# A nanobody against a winged helix DNA-binding domain protein from Actinomycetes: side-chain changes across the interface

## The starting design and how it sits

The target is a winged helix DNA-binding domain-containing protein from Actinomycetes; the sequence used may be one domain of it.

Target sequence: MDDADINPIIHQLMNFRVCGLLRRVDQAQFSALRDTLQVSDATLSKHIKSLIRVGYVSASKVANKERADSRRIMWLTLTPAGRKAFDSHIRALRQIADQWS

The binder is a nanobody of 124 residues, numbered sequentially along the chain shown rather than by an antibody scheme.

Starting binder sequence: DVQLVESGGGLVHPGGSLRLSCAASGRTSGTISPGWFRQAPGKDREFVAAIRGSGGTIYYADSVQGRFTISRDNDKNSVYLQMNSLKPEDTAVYYCAAVAMVRVGGKSYIEYYWGRGTQVTVSS

Everything below, structures and outcomes alike, is computed from predicted models and not measured; whether any of these designs binds is unknown.

In the starting model, CDR3 does most of the work. Binder residues S108 and I110 form backbone hydrogen bonds with the target strand at Q27–Q29, and S108 also bonds to D26 in the loop just before it. I110 lies over target L21, V25 and A28. On either side, M101 rests on R24 and V25, K107 on D26, Y109 on Q27 and E111 on W75. Y112 reaches the target helix, touching S31, A32 and D35 and hydrogen-bonding to D35, while V99 covers A32. CDR2 approaches the far end of that helix: R52 forms a salt bridge with D35 and leans on Q38, to which T57 hydrogen-bonds. CDR1 sits close by but makes only slight contact.

## The CDR3 edge at D26 and Q27

Trial 1 makes two changes in CDR3, S108R+Y109E, and predicted binding is greatly reduced; the starting design remains the running best. Before the changes, S108 is held to D26 and Q27 by several hydrogen bonds, some from its backbone and some from its side chain, and Y109 lies on Q27. With R108 and E109 the model finds no reliable placement, so the new contacts cannot be read. A long arginine may simply be too bulky where a small serine fitted, but the pair does not show which change matters more.

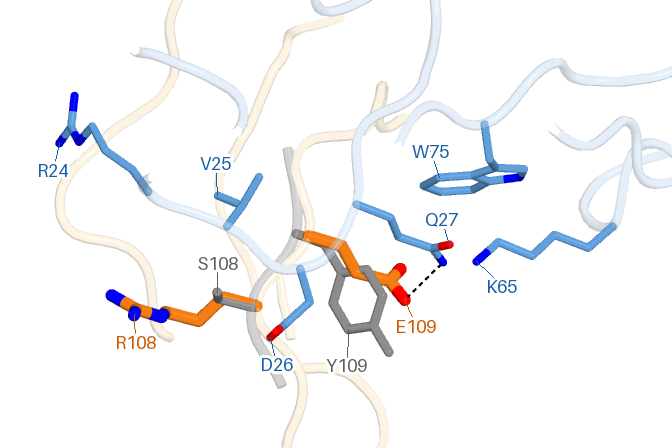
S108R+Y109E near target residues R24, V25, D26, Q27, K65 and W75, with the old side chains gray, the new ones orange and the target's residues blue. These views use one predicted model apiece and draw its polar contacts as dashes; the text follows the consensus of the predictions, so the two can differ.

## CDR1 and CDR2 over D35 and T36

Trial 2 tests S33D in CDR1, and predicted binding is essentially unchanged, so the running best stays as it was. S33 only grazes target D35 and T36, and D33 only grazes T36. Around it, R52 gains a hydrogen bond to the backbone of D35 and Y59 settles on Q38, while T57 loses its bond to Q38. A position with so little contact probably has little to lose.

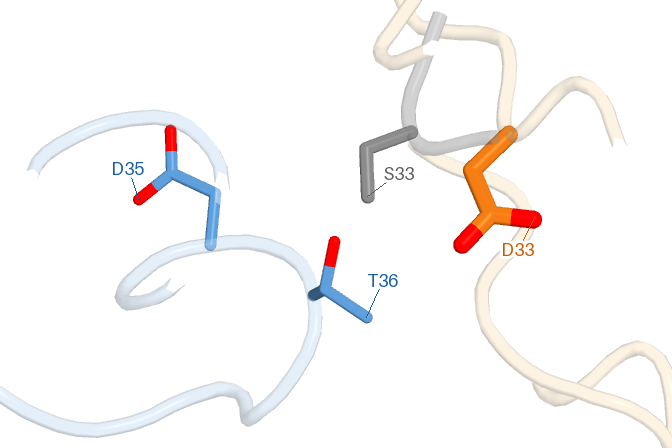
S33D beside target residues D35 and T36.

Trial 3 combines I32E in CDR1 with R52E in CDR2. The pair is predicted to bind far worse than the running best and is not kept. I32 lightly touches T36, whereas R52 pairs its positive charge with D35. Both replacements are negative and would face an acidic residue, so repulsion is a likely reason. The model gives no dependable pose, however, and the two effects cannot be separated here.

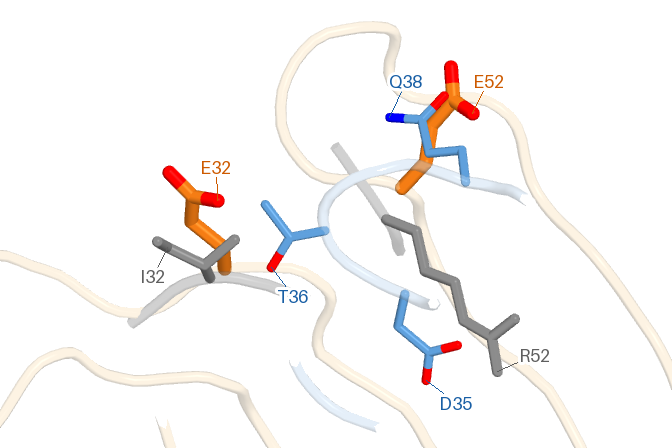
I32E+R52E near target residues D35, T36 and Q38.

## The CDR3 side chains at 107 and 110

Trial 4 changes K107R+I110L, and the result outperforms the running best in silico. Both changes are carried forward. R107 keeps the positive charge beside D26 and makes the same contact as K107. L110 keeps the backbone hydrogen bonds with Q27 and Q29 and still covers V25 and A28, but gives up L21 for A32 and L33. Leucine's differently branched side chain may suit this greasy patch better, though the gain belongs to the pair until either change is seen alone.

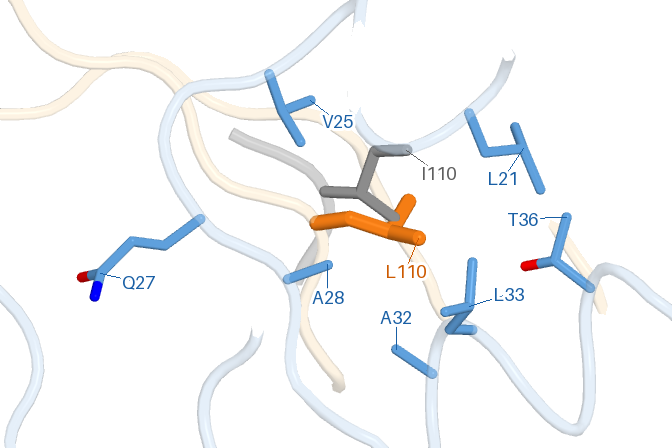
I110L near target residues L21, V25, Q27, A28, A32, L33 and T36.

Trial 5 brings together S33E in CDR1 and L110Y in CDR3, and by the model this version is much less likely to bind; the running best is retained. The binder shifts to a different pose in which neither E33 nor Y110 holds a lasting contact with the target. L110's nonpolar contacts and its backbone bonds to Q27 and Q29 all disappear. Tyrosine brings a polar hydroxyl to a nonpolar patch, and glutamate brings a negative charge near D35; either could contribute.

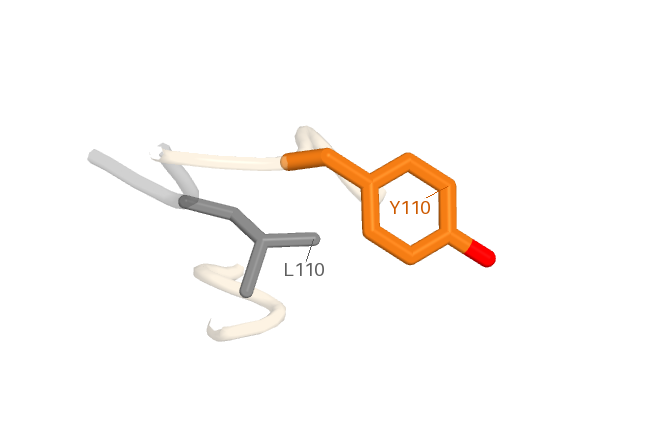
S33E+L110Y, showing position 110 with the old binder laid onto the new pose; no target residue is close enough to be drawn.

## CDR2 at the end of the target helix

Trial 6 makes R52E alone, and predicted binding falls sharply, leaving the running best in place. R52 spans target D35 and Q38 and forms a salt bridge with D35; E52 touches only Q38. I32 also lets go of T36, Y59 loses its hydrogen bond to Q38, and L110 moves off L33. Swapping a positive charge for a negative one next to an aspartate plausibly turns attraction into repulsion.

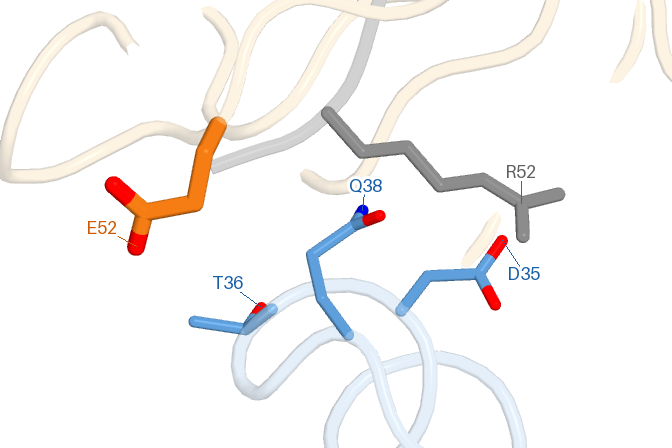
R52E near target residues D35, T36 and Q38.

Trial 7 changes the neighboring glycine, G53I, and the variant underperforms the running best in silico, so G53 stays. G53 merely brushes Q38, and I53 finds no stable partner on the target. The cost appears next door: R52 loses both its packing and its salt bridge with D35, and I32 leaves T36, while Y59 gains packing on Q38. The larger side chain may displace the loop that presents R52.

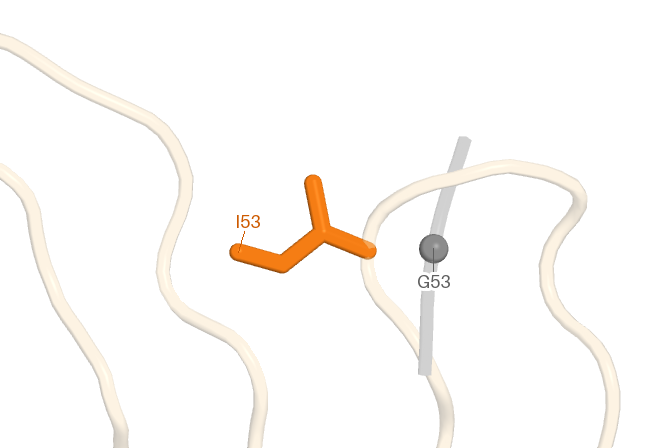
G53I with the old binder laid onto the new pose; no target residue is close enough to be drawn.

Trial 8 returns to position 52 with R52Y. This is a large predicted loss, and the running best does not change. Y52 keeps the contact with Q38 but not the one with D35, and Y59's hydrogen bond to Q38 is gone too. Tyrosine offers an aromatic ring but no positive charge to answer D35, which fits the idea that the charge matters here.

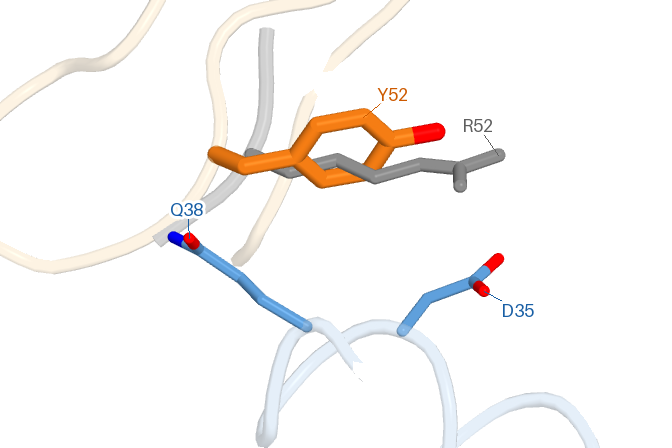
R52Y near target residues D35 and Q38.

## CDR3 against the face of the target helix

Trial 9 changes V99I, and predicted binding is improved; I99 joins R107 and L110 in the running best. V99 covers only A32, while I99 covers A32 and also reaches D35. The extra carbon probably fills space along the helix. This comes with some losses: I32 no longer rests on T36, L110 no longer on L33, and Y59 trades its hydrogen bond with Q38 for packing.

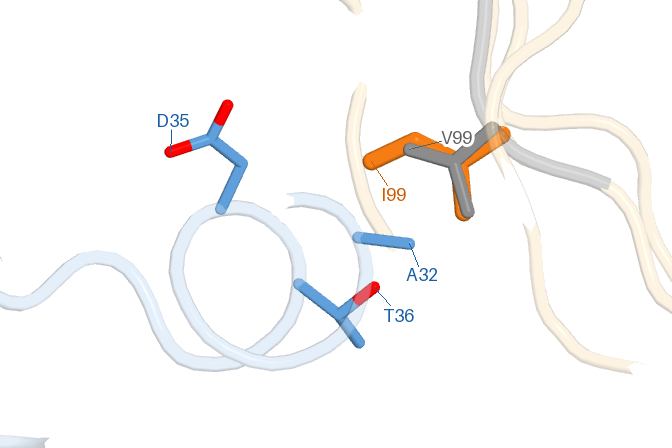
V99I near target residues A32, D35 and T36.

Trial 10 pairs I99A with Y113D, and the double variant is predicted to bind far worse, so neither change is kept. A99 still touches A32 but not D35. Y113 has no lasting target contact beforehand, and D113 only skims R67. Elsewhere, R52 moves off D35, Y59 off Q38 and S108 off V25, although S33 gains a hydrogen bond to the backbone of D35. Alanine's smaller surface is one plausible cause, but Y113D could also contribute.

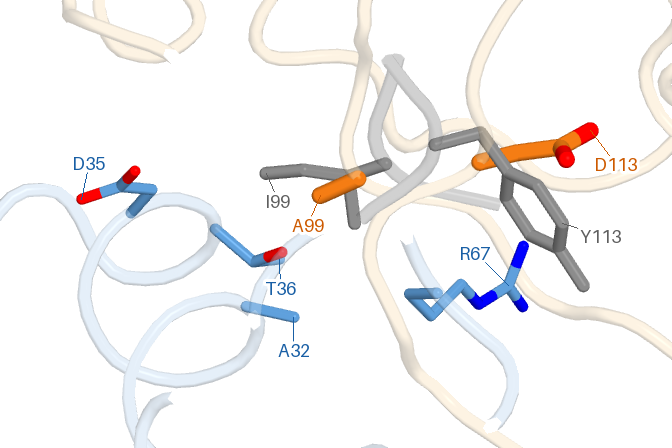
I99A+Y113D near target residues A32, D35, T36 and R67.

## The outer edge of CDR3

Trial 11 combines R107K with Y109F, and predicted binding is about the same; the running best keeps R107 and Y109. K107 rests on D26 just as R107 does. F109 still lies on Q27 and adds contacts with R67 and W75, yet no overall gain follows. Lysine and arginine carry the same charge, which may be why they look interchangeable here, though opposing effects within the pair cannot be excluded.

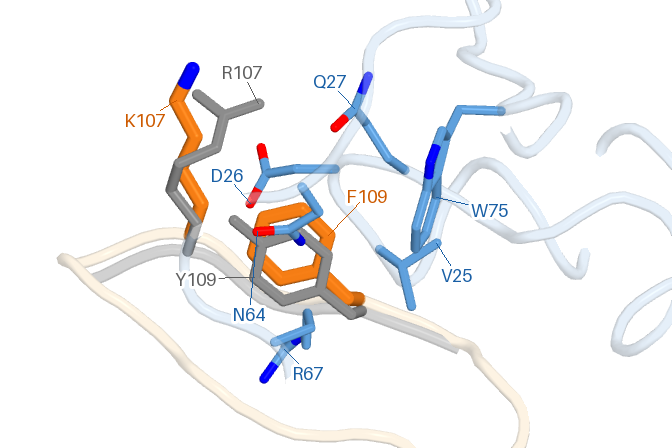
R107K+Y109F near target residues V25, D26, Q27, N64, R67 and W75.

Trial 12 joins S108I and L110F, and predicted binding is greatly reduced, so the running best stands. S108 has its network of bonds to D26 and Q27, and L110 has its backbone bonds to Q27 and Q29 with packing on A28 and A32. The variant has no trustworthy pose, so what replaces them is unclear. Isoleucine cannot supply the hydrogen bonds of serine's side chain, a possible cause, but L110F is also present.

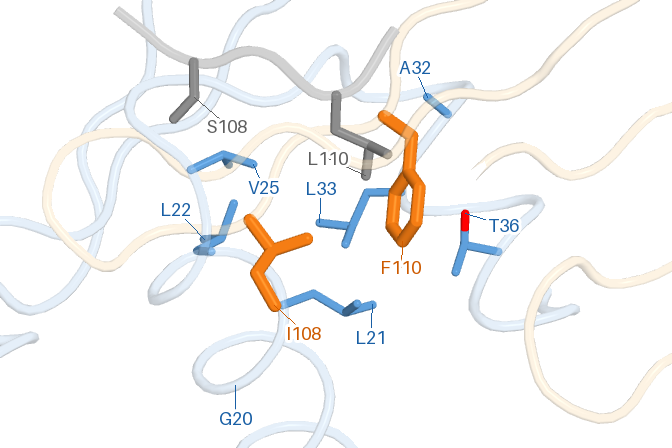
S108I+L110F, laid onto the earlier design's pose, near target residues G20, L21, L22, V25, A32, L33 and T36.

## Tyrosines 112 and 113

Trial 13 makes Y112V, a change the model scores as a severe loss, and Y112 is retained. V112 keeps the backbone hydrogen bond to Q29 and still touches S31 and A32, but loses D35 entirely, both the packing and the hydrogen bond. R52 also leaves D35, while F47 gains contact with Q38 and I99 with T36. Valine is smaller and lacks the hydroxyl, so it probably cannot replace what tyrosine does at D35.

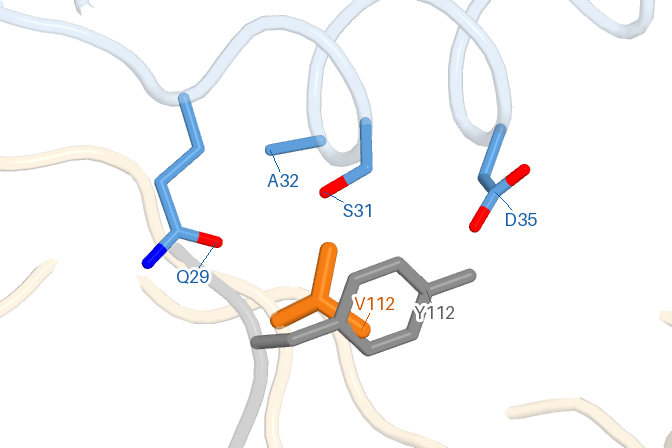
Y112V near target residues Q29, S31, A32 and D35.

Trial 14 moves one residue along to Y113F, and the outcome is level with the running best, which is left as it is. Y113 has no lasting contact with the target, and F113 only skims R67. Removing a hydroxyl that bonds to nothing on the target would be expected to matter little.

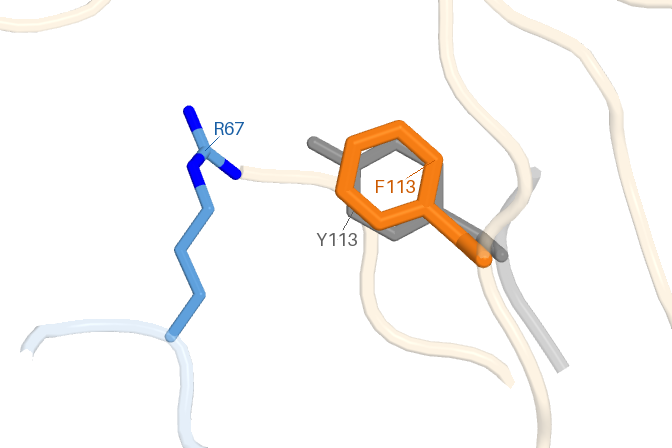
Y113F beside target residue R67.

## Positions 99 and 110 revisited

Trial 15 tests I99N, which is much less likely to bind, by the model, and I99 remains. N99 still touches A32 and gains a hydrogen bond to T36, but it gives up D35, and S108 loses its packing on V25. A polar side chain is probably a poor match for the nonpolar surface at A32, and the new hydrogen bond does not make up for it.

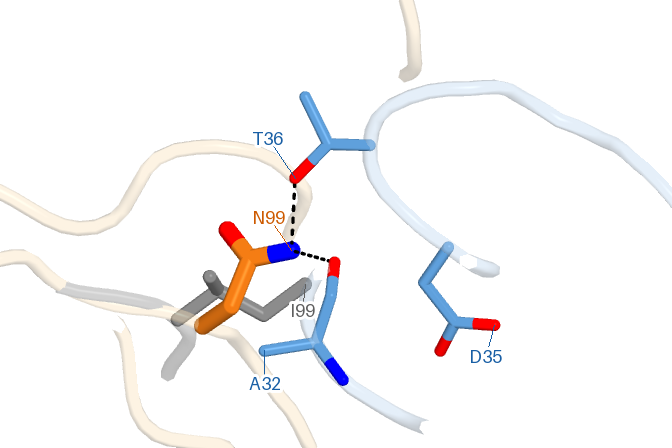
I99N near target residues A32, D35 and T36.

Trial 16 makes L110F on its own, and predicted binding is unchanged, so L110 is kept. F110 preserves the backbone bonds with Q27 and Q29, holds A28 and A32, and adds V25 and T36, while I99 loses its contact with D35. Gains and losses may cancel. The result also suggests that S108I caused most of the damage when the two changes were made together.

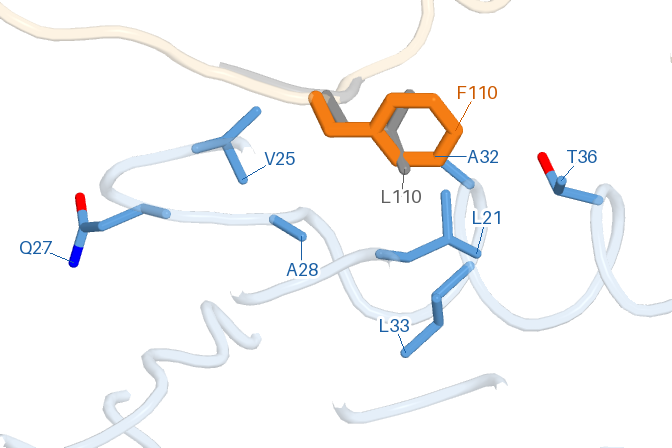
L110F near target residues L21, V25, Q27, A28, A32, L33 and T36.

## The final design and what this target wants

The overall best is the starting design with K107R+I110L and V99I, and it is predicted to bind better than the start.

Final binder sequence: DVQLVESGGGLVHPGGSLRLSCAASGRTSGTISPGWFRQAPGKDREFVAAIRGSGGTIYYADSVQGRFTISRDNDKNSVYLQMNSLKPEDTAVYYCAAIAMVRVGGRSYLEYYWGRGTQVTVSS

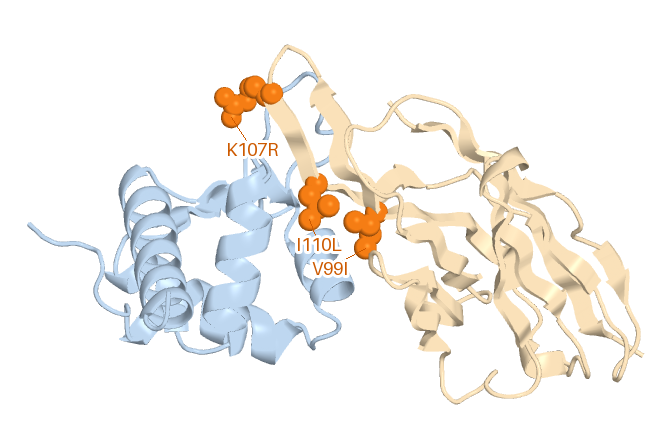
The whole final complex, with the target pale blue, the binder pale orange and the side chains that differ from the start shown as orange spheres.

The predictions favor a binder whose CDR3 pairs with the target strand at Q27–Q29 and whose neighboring side chains cover the helix from S31 to D35. Position 110 wants a nonpolar side chain: leucine and phenylalanine score alike, and tyrosine fails, though only alongside S33E. Position 99 favors a branched nonpolar residue, isoleucine over valine; asparagine does badly, as does alanine when combined with Y113D.

Position 52 wants a positive charge facing D35, since both glutamate and tyrosine lose heavily, and G53 beside it is best left small. Y112 should keep its ring and hydroxyl near D35, judging by the one replacement tried. S108 appears to need to stay small and polar, although both of its replacements came with a second change. Position 107 tolerates either lysine or arginine beside D26.

S33 and Y113 touch the target little, and the mild changes S33D and Y113F make no difference, so they offer little leverage. The main things to avoid are negative charge opposite D35, bulk at 53 or 108, and polar groups pressed against A32.